The target is odorant binding protein C07 from Tenebrionidae: MENRLVLLIVINTLLLAQAAAKQDFHKKCLASSGANADTIAKVRNGKFSNDPQTQKYFGCMLRSVGVVNQAGQLQVAALRKQVPKDMKRDEAMKIYMSCKDKKGANNDETAYLLYKCFWEASPRHVKIDGQ

The starting binder is a nanobody, numbered sequentially along its chain: QVQLVESGGGSVQAGGSLRLSCAASGNIGNILAMGWFRQGPGKEREGVASINILTDSTYYTDSVKGRFTISQDNAKNTIYLQMNSLKPEDTAMYFCAGTTGPSGRLLRPSEVDYWGRGTQVTVSS

Modelled complex:
């Protein structure tokens, strides 16, 4: 009985820490990019902006969740976690193959172009930044 | 640079089991599929099992279906081959392989971008 209670407490603590870490990335990336929160919300609904702050925000986010490395390169193992579990395997592959080579003038723009590509190429508007 | 390092090979009696591991390191982010090949004495290297890293889809050569299972642990950048009900004809050098190209089937040698050094599996009667 005591071992089960301790396990439940540990599980709840881990879940709360994970939720806090996700919110921390968003807040940290808003601060470090100088991006406008309203602009980011519009981007998440398909109204894409081209300003450097928005690019920096998504660069920060994709690096934080590990979907890109510091060189702006896609990380397949991390990307796997951002794809819905009920998406058909052929669809996921098609989207990946159509987006994997997107490149901008710098690593932040590259990350933003990758985010935009996955959002547009998937009918469900897959969000690869963990939000 | 990519490095694939196999482990878990050895000698076992027929009917026994072995589990191979392949740890990937280096610039591995664009590897889309990994797999296992084997080469017996005087034989060509043949594909055994493959797994798509993105989709978890798995593929097997006919002679190992139902006996061998490929799996992945993304946190460790490692794939595994669980080999059950081993037969003397499974005796071979087993090689880990990786590719950055499209993979919707068992990998072929021409599709492989990265090879491991191999680990020996010997199954005695």
């Amino acid at each position: 009985m005591e071992n089960r209670l301790v396990l439940l407490i540990v599980i709840n603590t881990l879940l709360l820490a994970q939720a806090a870490a996700k919110q921390d990335f968003h807040k940290k990336c808003l601060a470090s990019s100088g991006a406008n929160a309203d602009t980011i919300a519009k981007v998440r609904n398909g109204k894409f902006s081209n300003d450097p702050q928005t690019q920096k925000y998504f660069g920060c986010m994709l690096r934080s969740v590990g979907v890109v490395n510091q060189a702006g390169q896609l990380q397949v193992a991390a990307l796997r976690k951002q794809v819905p579990k009920d998406m058909k395997r052929d669809e996921a592959m098609k989207i990946y193959m159509s987006c994997k080579d997107k490149k901008g003038a710098n690593n932040d723009e590259t990350a933003y172009l990758l985010y935009k590509c996955f959002w547009e190429a998937s009918p469900r508007h897959v969000k690869i930044d963990g939000q | 640079q990519v490095q694939l390092v196999e482990s878990g090979g050895g000698s076992v009696q027929a009917g026994g089991s072995l589990r191979l591991s392949c740890a990937a390191s280096g610039n591995i982010g664009n590897i889309l599929a990994m797999g296992w090949f084997r080469q017996g004495p005087g034989k060509e290297r043949e594909g055994v099992a493959s797994i798509n890293i993105l989709t978890d889809s798995t593929y097997y050569t006919d002679s190992v279906k139902g006996r061998f299972t490929i799996s992945q642990d993304n946190a460790k950048n490692t794939i595994y081959l669980q080999m059950n009900s081993l037969k003397p004809e499974d005796t071979a050098m087993y090689f880990c392989a990786g590719t950055t190209g499209p993979s919707g089937r068992l990998l072929r040698p021409s599709e492989v971008d990265y090879w491991g050094r191999g680990t020996q599996v010997t199954v005695s009667s």

All structures and binding effects here are computed and would need experimental confirmation.

Suppose the binder takes L to M at position 32, P to T at 102 and S to R at 103. What happens to predicted binding? It drops sharply, and no reliable pose emerges. In the parent, the best design so far, L32 in CDR1 rests against target M93 and Y96, while P102 in CDR3 meets M97. Reshaping both may spoil a close hydrophobic fit.

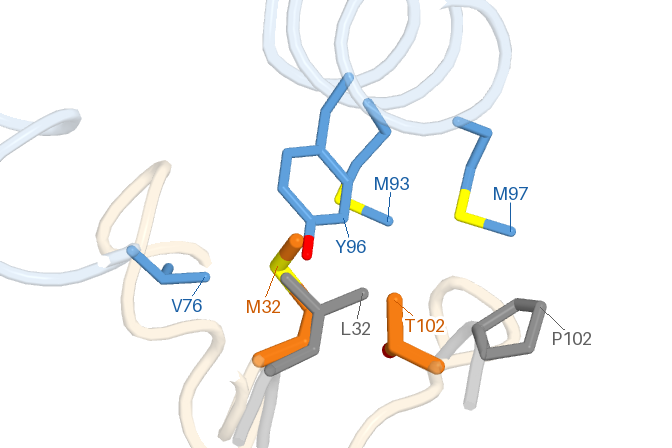
Changes at 32 and 102 near target M93, Y96 and M97, with old side chains gray, new ones orange and target residues blue. Only one of the repeated predictions is pictured each time, with dashes for its possible hydrogen bonds; some don't hold up in repeat predictions, and the text doesn't count them.

Do I to V at position 31 and L to D at 54 destabilize the modelled complex? Yes, greatly, leaving no dependable pose. I31 only grazes target V76, but L54 in CDR2 nestles among V76, L79, R80, M93 and Y96. Burying a charge in such oily surroundings is probably costly.

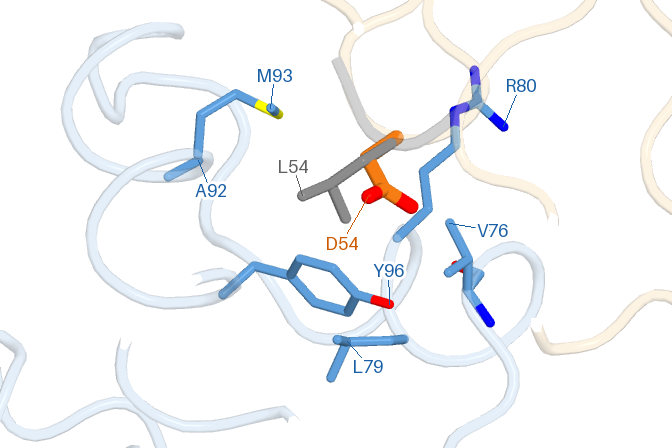
L to D at 54, overlaid on the parent's pose, near target V76, L79 and M93.

Can a mutant with I to S at position 53, L to Y at 54 and S to A at 57 out-bind the parent? No, it is predicted to fall far short, with its placement uncertain. Serine offers target V76 less hydrophobic surface, tyrosine may crowd leucine's site, and alanine cannot keep S57's hydrogen bond to target R89.

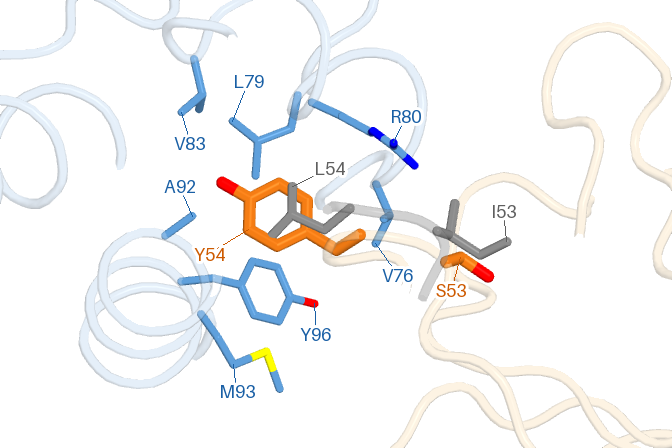
Changes at 53 and 54 near target V76, R80 and Y96.

Do S to D at position 57, S to G at 103 and L to N at 107 raise affinity? Yes, predicted affinity improves, and this mutant becomes the parent. D57 replaces a hydrogen bond to target R89 with a salt bridge, the likeliest benefit, since G103 and N107 make no lasting contact. Binder I53 also reaches target A77.

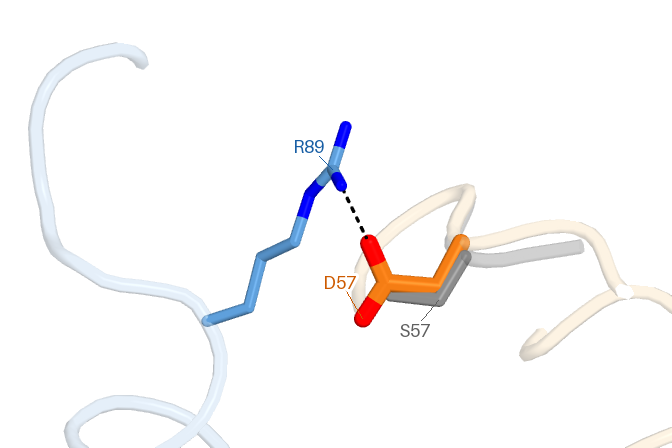
S to D at 57 beside target R89.

What happens with N to S at position 27, L to I at 32 and T to K at 55? Predicted binding falls steeply, without a trustworthy pose. N27 only brushes target Q73, but T55 lies against R89, which could repel lysine. Isoleucine may also fit differently against target M93 and Y96.

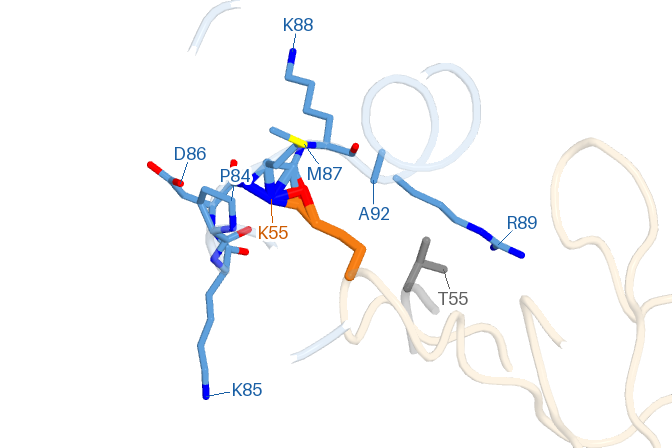
T to K at 55 near target K88 and R89.

Do I to V at position 31 and D to R at 56 make association less stable? Yes, in the prediction. V31 grazes target V76 much as isoleucine does. R56, however, trades a salt bridge with target R80 for two neighboring positive charges, which probably explains the decline.

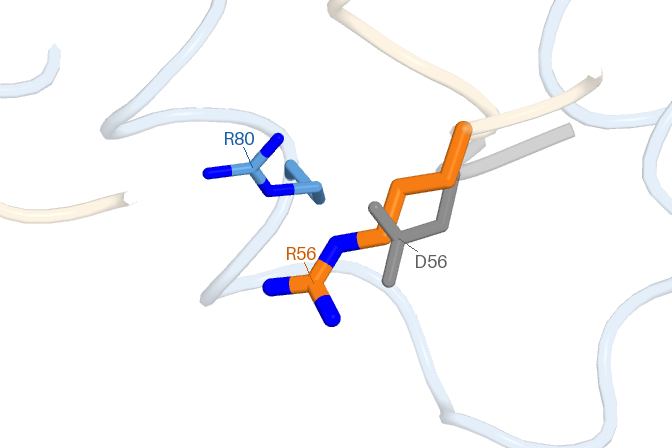
D to R at 56 beside target R80.

Can L to I at position 32, D to N at 56 and P to I at 102 beat the parent? No, predicted binding is much weaker and the pose unresolved. Asparagine cannot form the salt bridge to target R80, and both isoleucines alter side chains facing the M93, Y96 and M97 patch. Their effects cannot be separated.

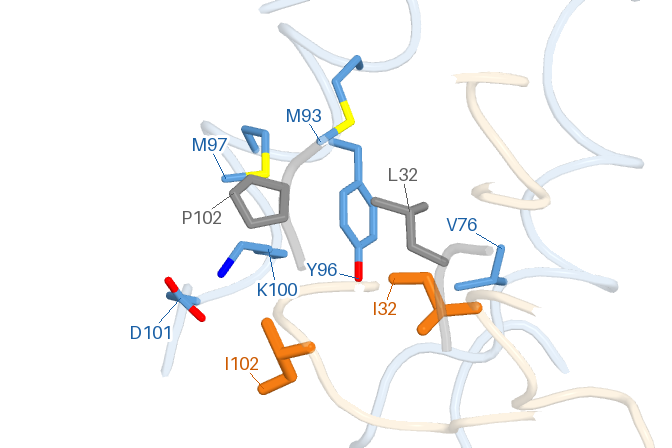
Changes at 32 and 102 near target M93, Y96 and M97.

Is affinity gained through T to L at position 55, D to N at 56 and D to Y at 57? No, predicted affinity is about the same, so the parent stays. Both salt bridges disappear, although N56 still touches target R80 and Y57 lies against R89. Binder L55 adds contact with target A92, and L54 with V83, so extra packing may offset the lost attraction.

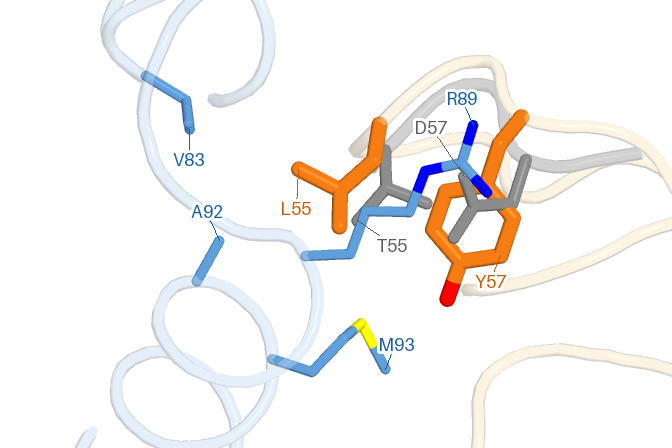
Changes at 55 and 57 near target R89, A92 and M93.

Consider G to M at position 29, D to E at 56 and G to I at 104. How does predicted binding respond? It decreases greatly, with no convincing pose. G29 in CDR1 forms a backbone hydrogen bond with target V76, and G104 skims M93. Replacing these glycines may strain the loops, while glutamate keeps the charge facing R80 but lengthens its reach.

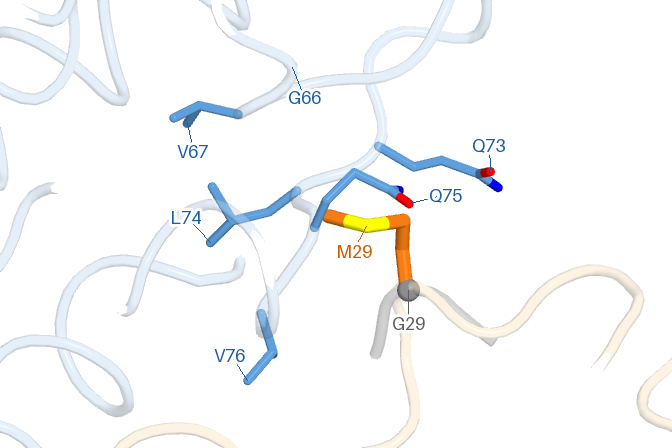
G to M at 29, overlaid on the parent's pose, near target Q73, Q75 and V76.

Do L to E at position 32, D to N at 56 and D to T at 57 destabilize the modelled complex? Yes, severely, and its arrangement is uncertain. Losing both aspartates was tolerated alongside added packing. Here their loss accompanies a charge facing target M93 and Y96, a plausible mismatch.

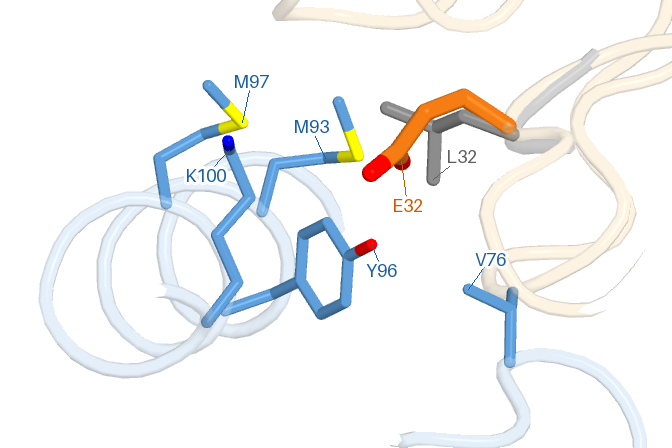
L to E at 32, overlaid on the parent's pose, near target M93 and Y96.

Can N to V at position 30, N to W at 52 and I to W at 53 out-bind the parent? No, the prediction is far worse. W52 gains packing against target R89 and M93, but V30 loses asparagine's light contacts, W53 leaves target V76, and T55 leaves M93. The contacts do not clearly explain so large a decline.

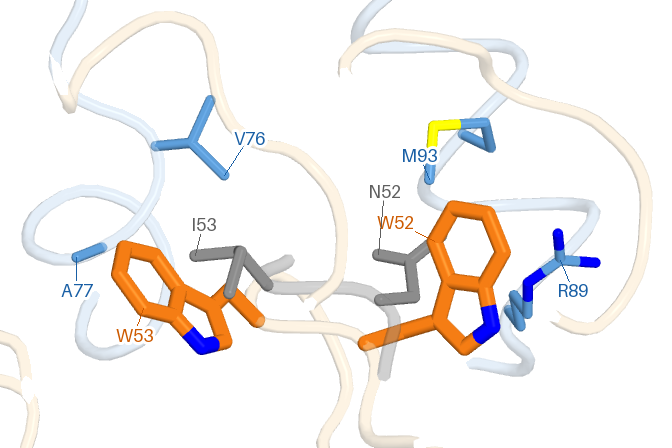
Changes at 52 and 53 near target V76, A77, R89 and M93.

Do L to V at position 32 and G to D at 103 bring an affinity gain? Yes, predicted affinity improves, making this the parent. The smaller V32 still meets target M93 and Y96, while D103 lightly touches R89 and M93. Binder N52 gains target R89, and L54 gains V83 and A92 while leaving Y96. The loops may be settling into a better fit.

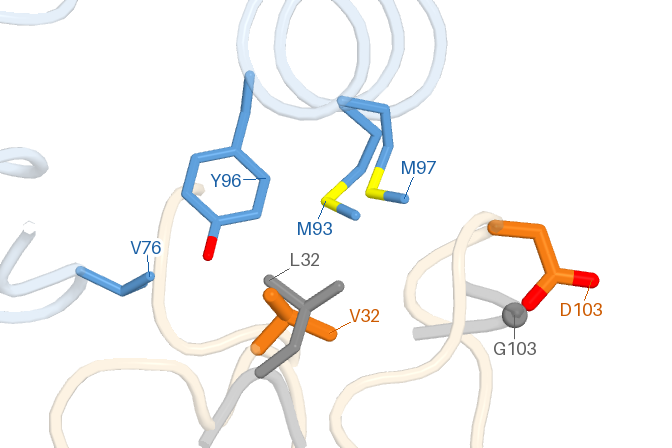
Changes at 32 and 103, with target V76, M93, Y96 and M97.

What follows from V to P at position 32 and L to Y at 54? Predicted binding drops sharply, with no credible pose. Proline may distort CDR1 beside target M93 and Y96. Tyrosine again may be too bulky for the site, here lined by target V76, L79, V83 and A92.

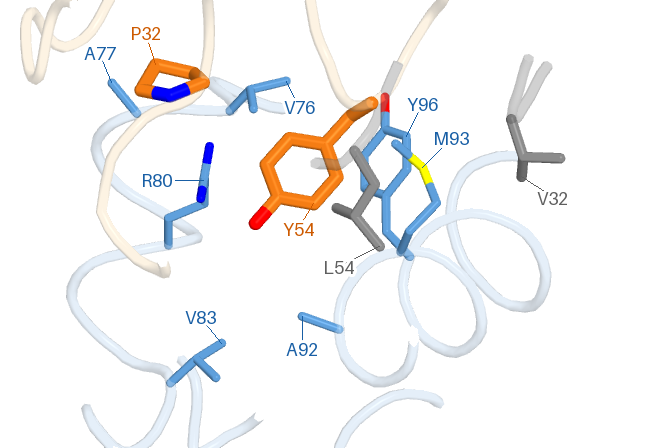
Changes at 32 and 54 near target V76, A92 and Y96.

Do G to V at position 29 and G to S at 104 make association less stable? Yes, much less in the model. Yet V29 keeps the backbone bond to target V76 and adds Q73 and Q75 contacts, while S104 hydrogen-bonds to R89. Binder L54 exchanges V76 for Y96. These contacts leave the loss largely unexplained, though glycine's flexibility may matter.

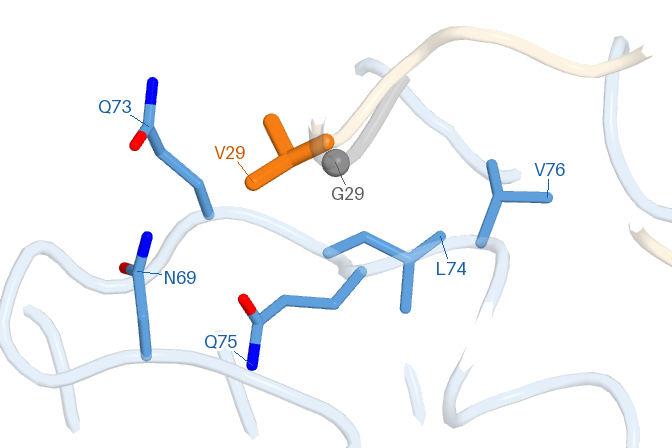
G to V at 29 near target Q73, Q75 and V76.

Can I to Y at position 53, D to S at 103 and R to I at 105 out-bind the parent? Yes, it is predicted to, and the changes are kept. I105 retains contact with target R89 without arginine's like charge, perhaps outweighing the lost salt bridge to target D90. S103 makes a backbone hydrogen bond to R89. Y53 keeps target A77 but releases V76, which binder V32 now touches, and L54 regains M93 and Y96.

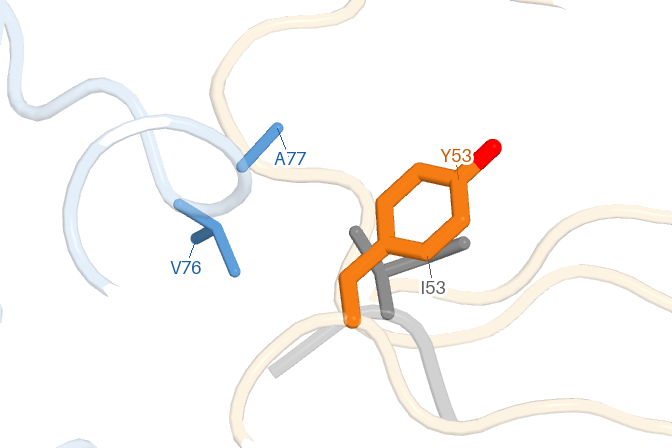
I to Y at 53 near target V76 and A77.

This mutant is the best overall, predicted to bind far better than the starting design: QVQLVESGGGSVQAGGSLRLSCAASGNIGNIVAMGWFRQGPGKEREGVASINYLTDDTYYTDSVKGRFTISQDNAKNTIYLQMNSLKPEDTAMYFCAGTTGPSGILNRPSEVDYWGRGTQVTVSS

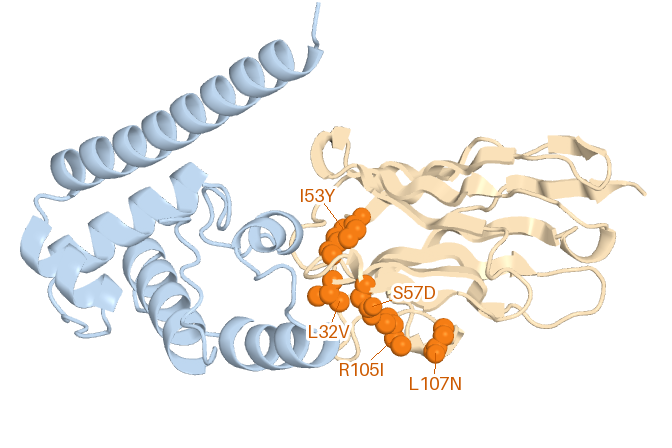
The final complex, with the target pale blue, the binder pale orange and side chains differing from the start as orange spheres.

The predictions favor compact hydrophobic side chains, binder V32 and L54, on the target patch spanning V76, L79, A92, M93 and Y96, with P102 against M97 and Y53 against A77. They favor glycine at 29, whose backbone bonds to target V76, and at 104. Target R80 and R89 suit aspartates at 56 and 57, although neutral residues with added packing can tie. Binder N52, T55, S103 and I105 complete the contacts around R89.

The predictions disfavor positive charge beside those arginines, acids on the hydrophobic patch, tyrosine at 54 and paired tryptophans at 52 and 53. Because every mutant combines changes, each single-position preference remains an inference.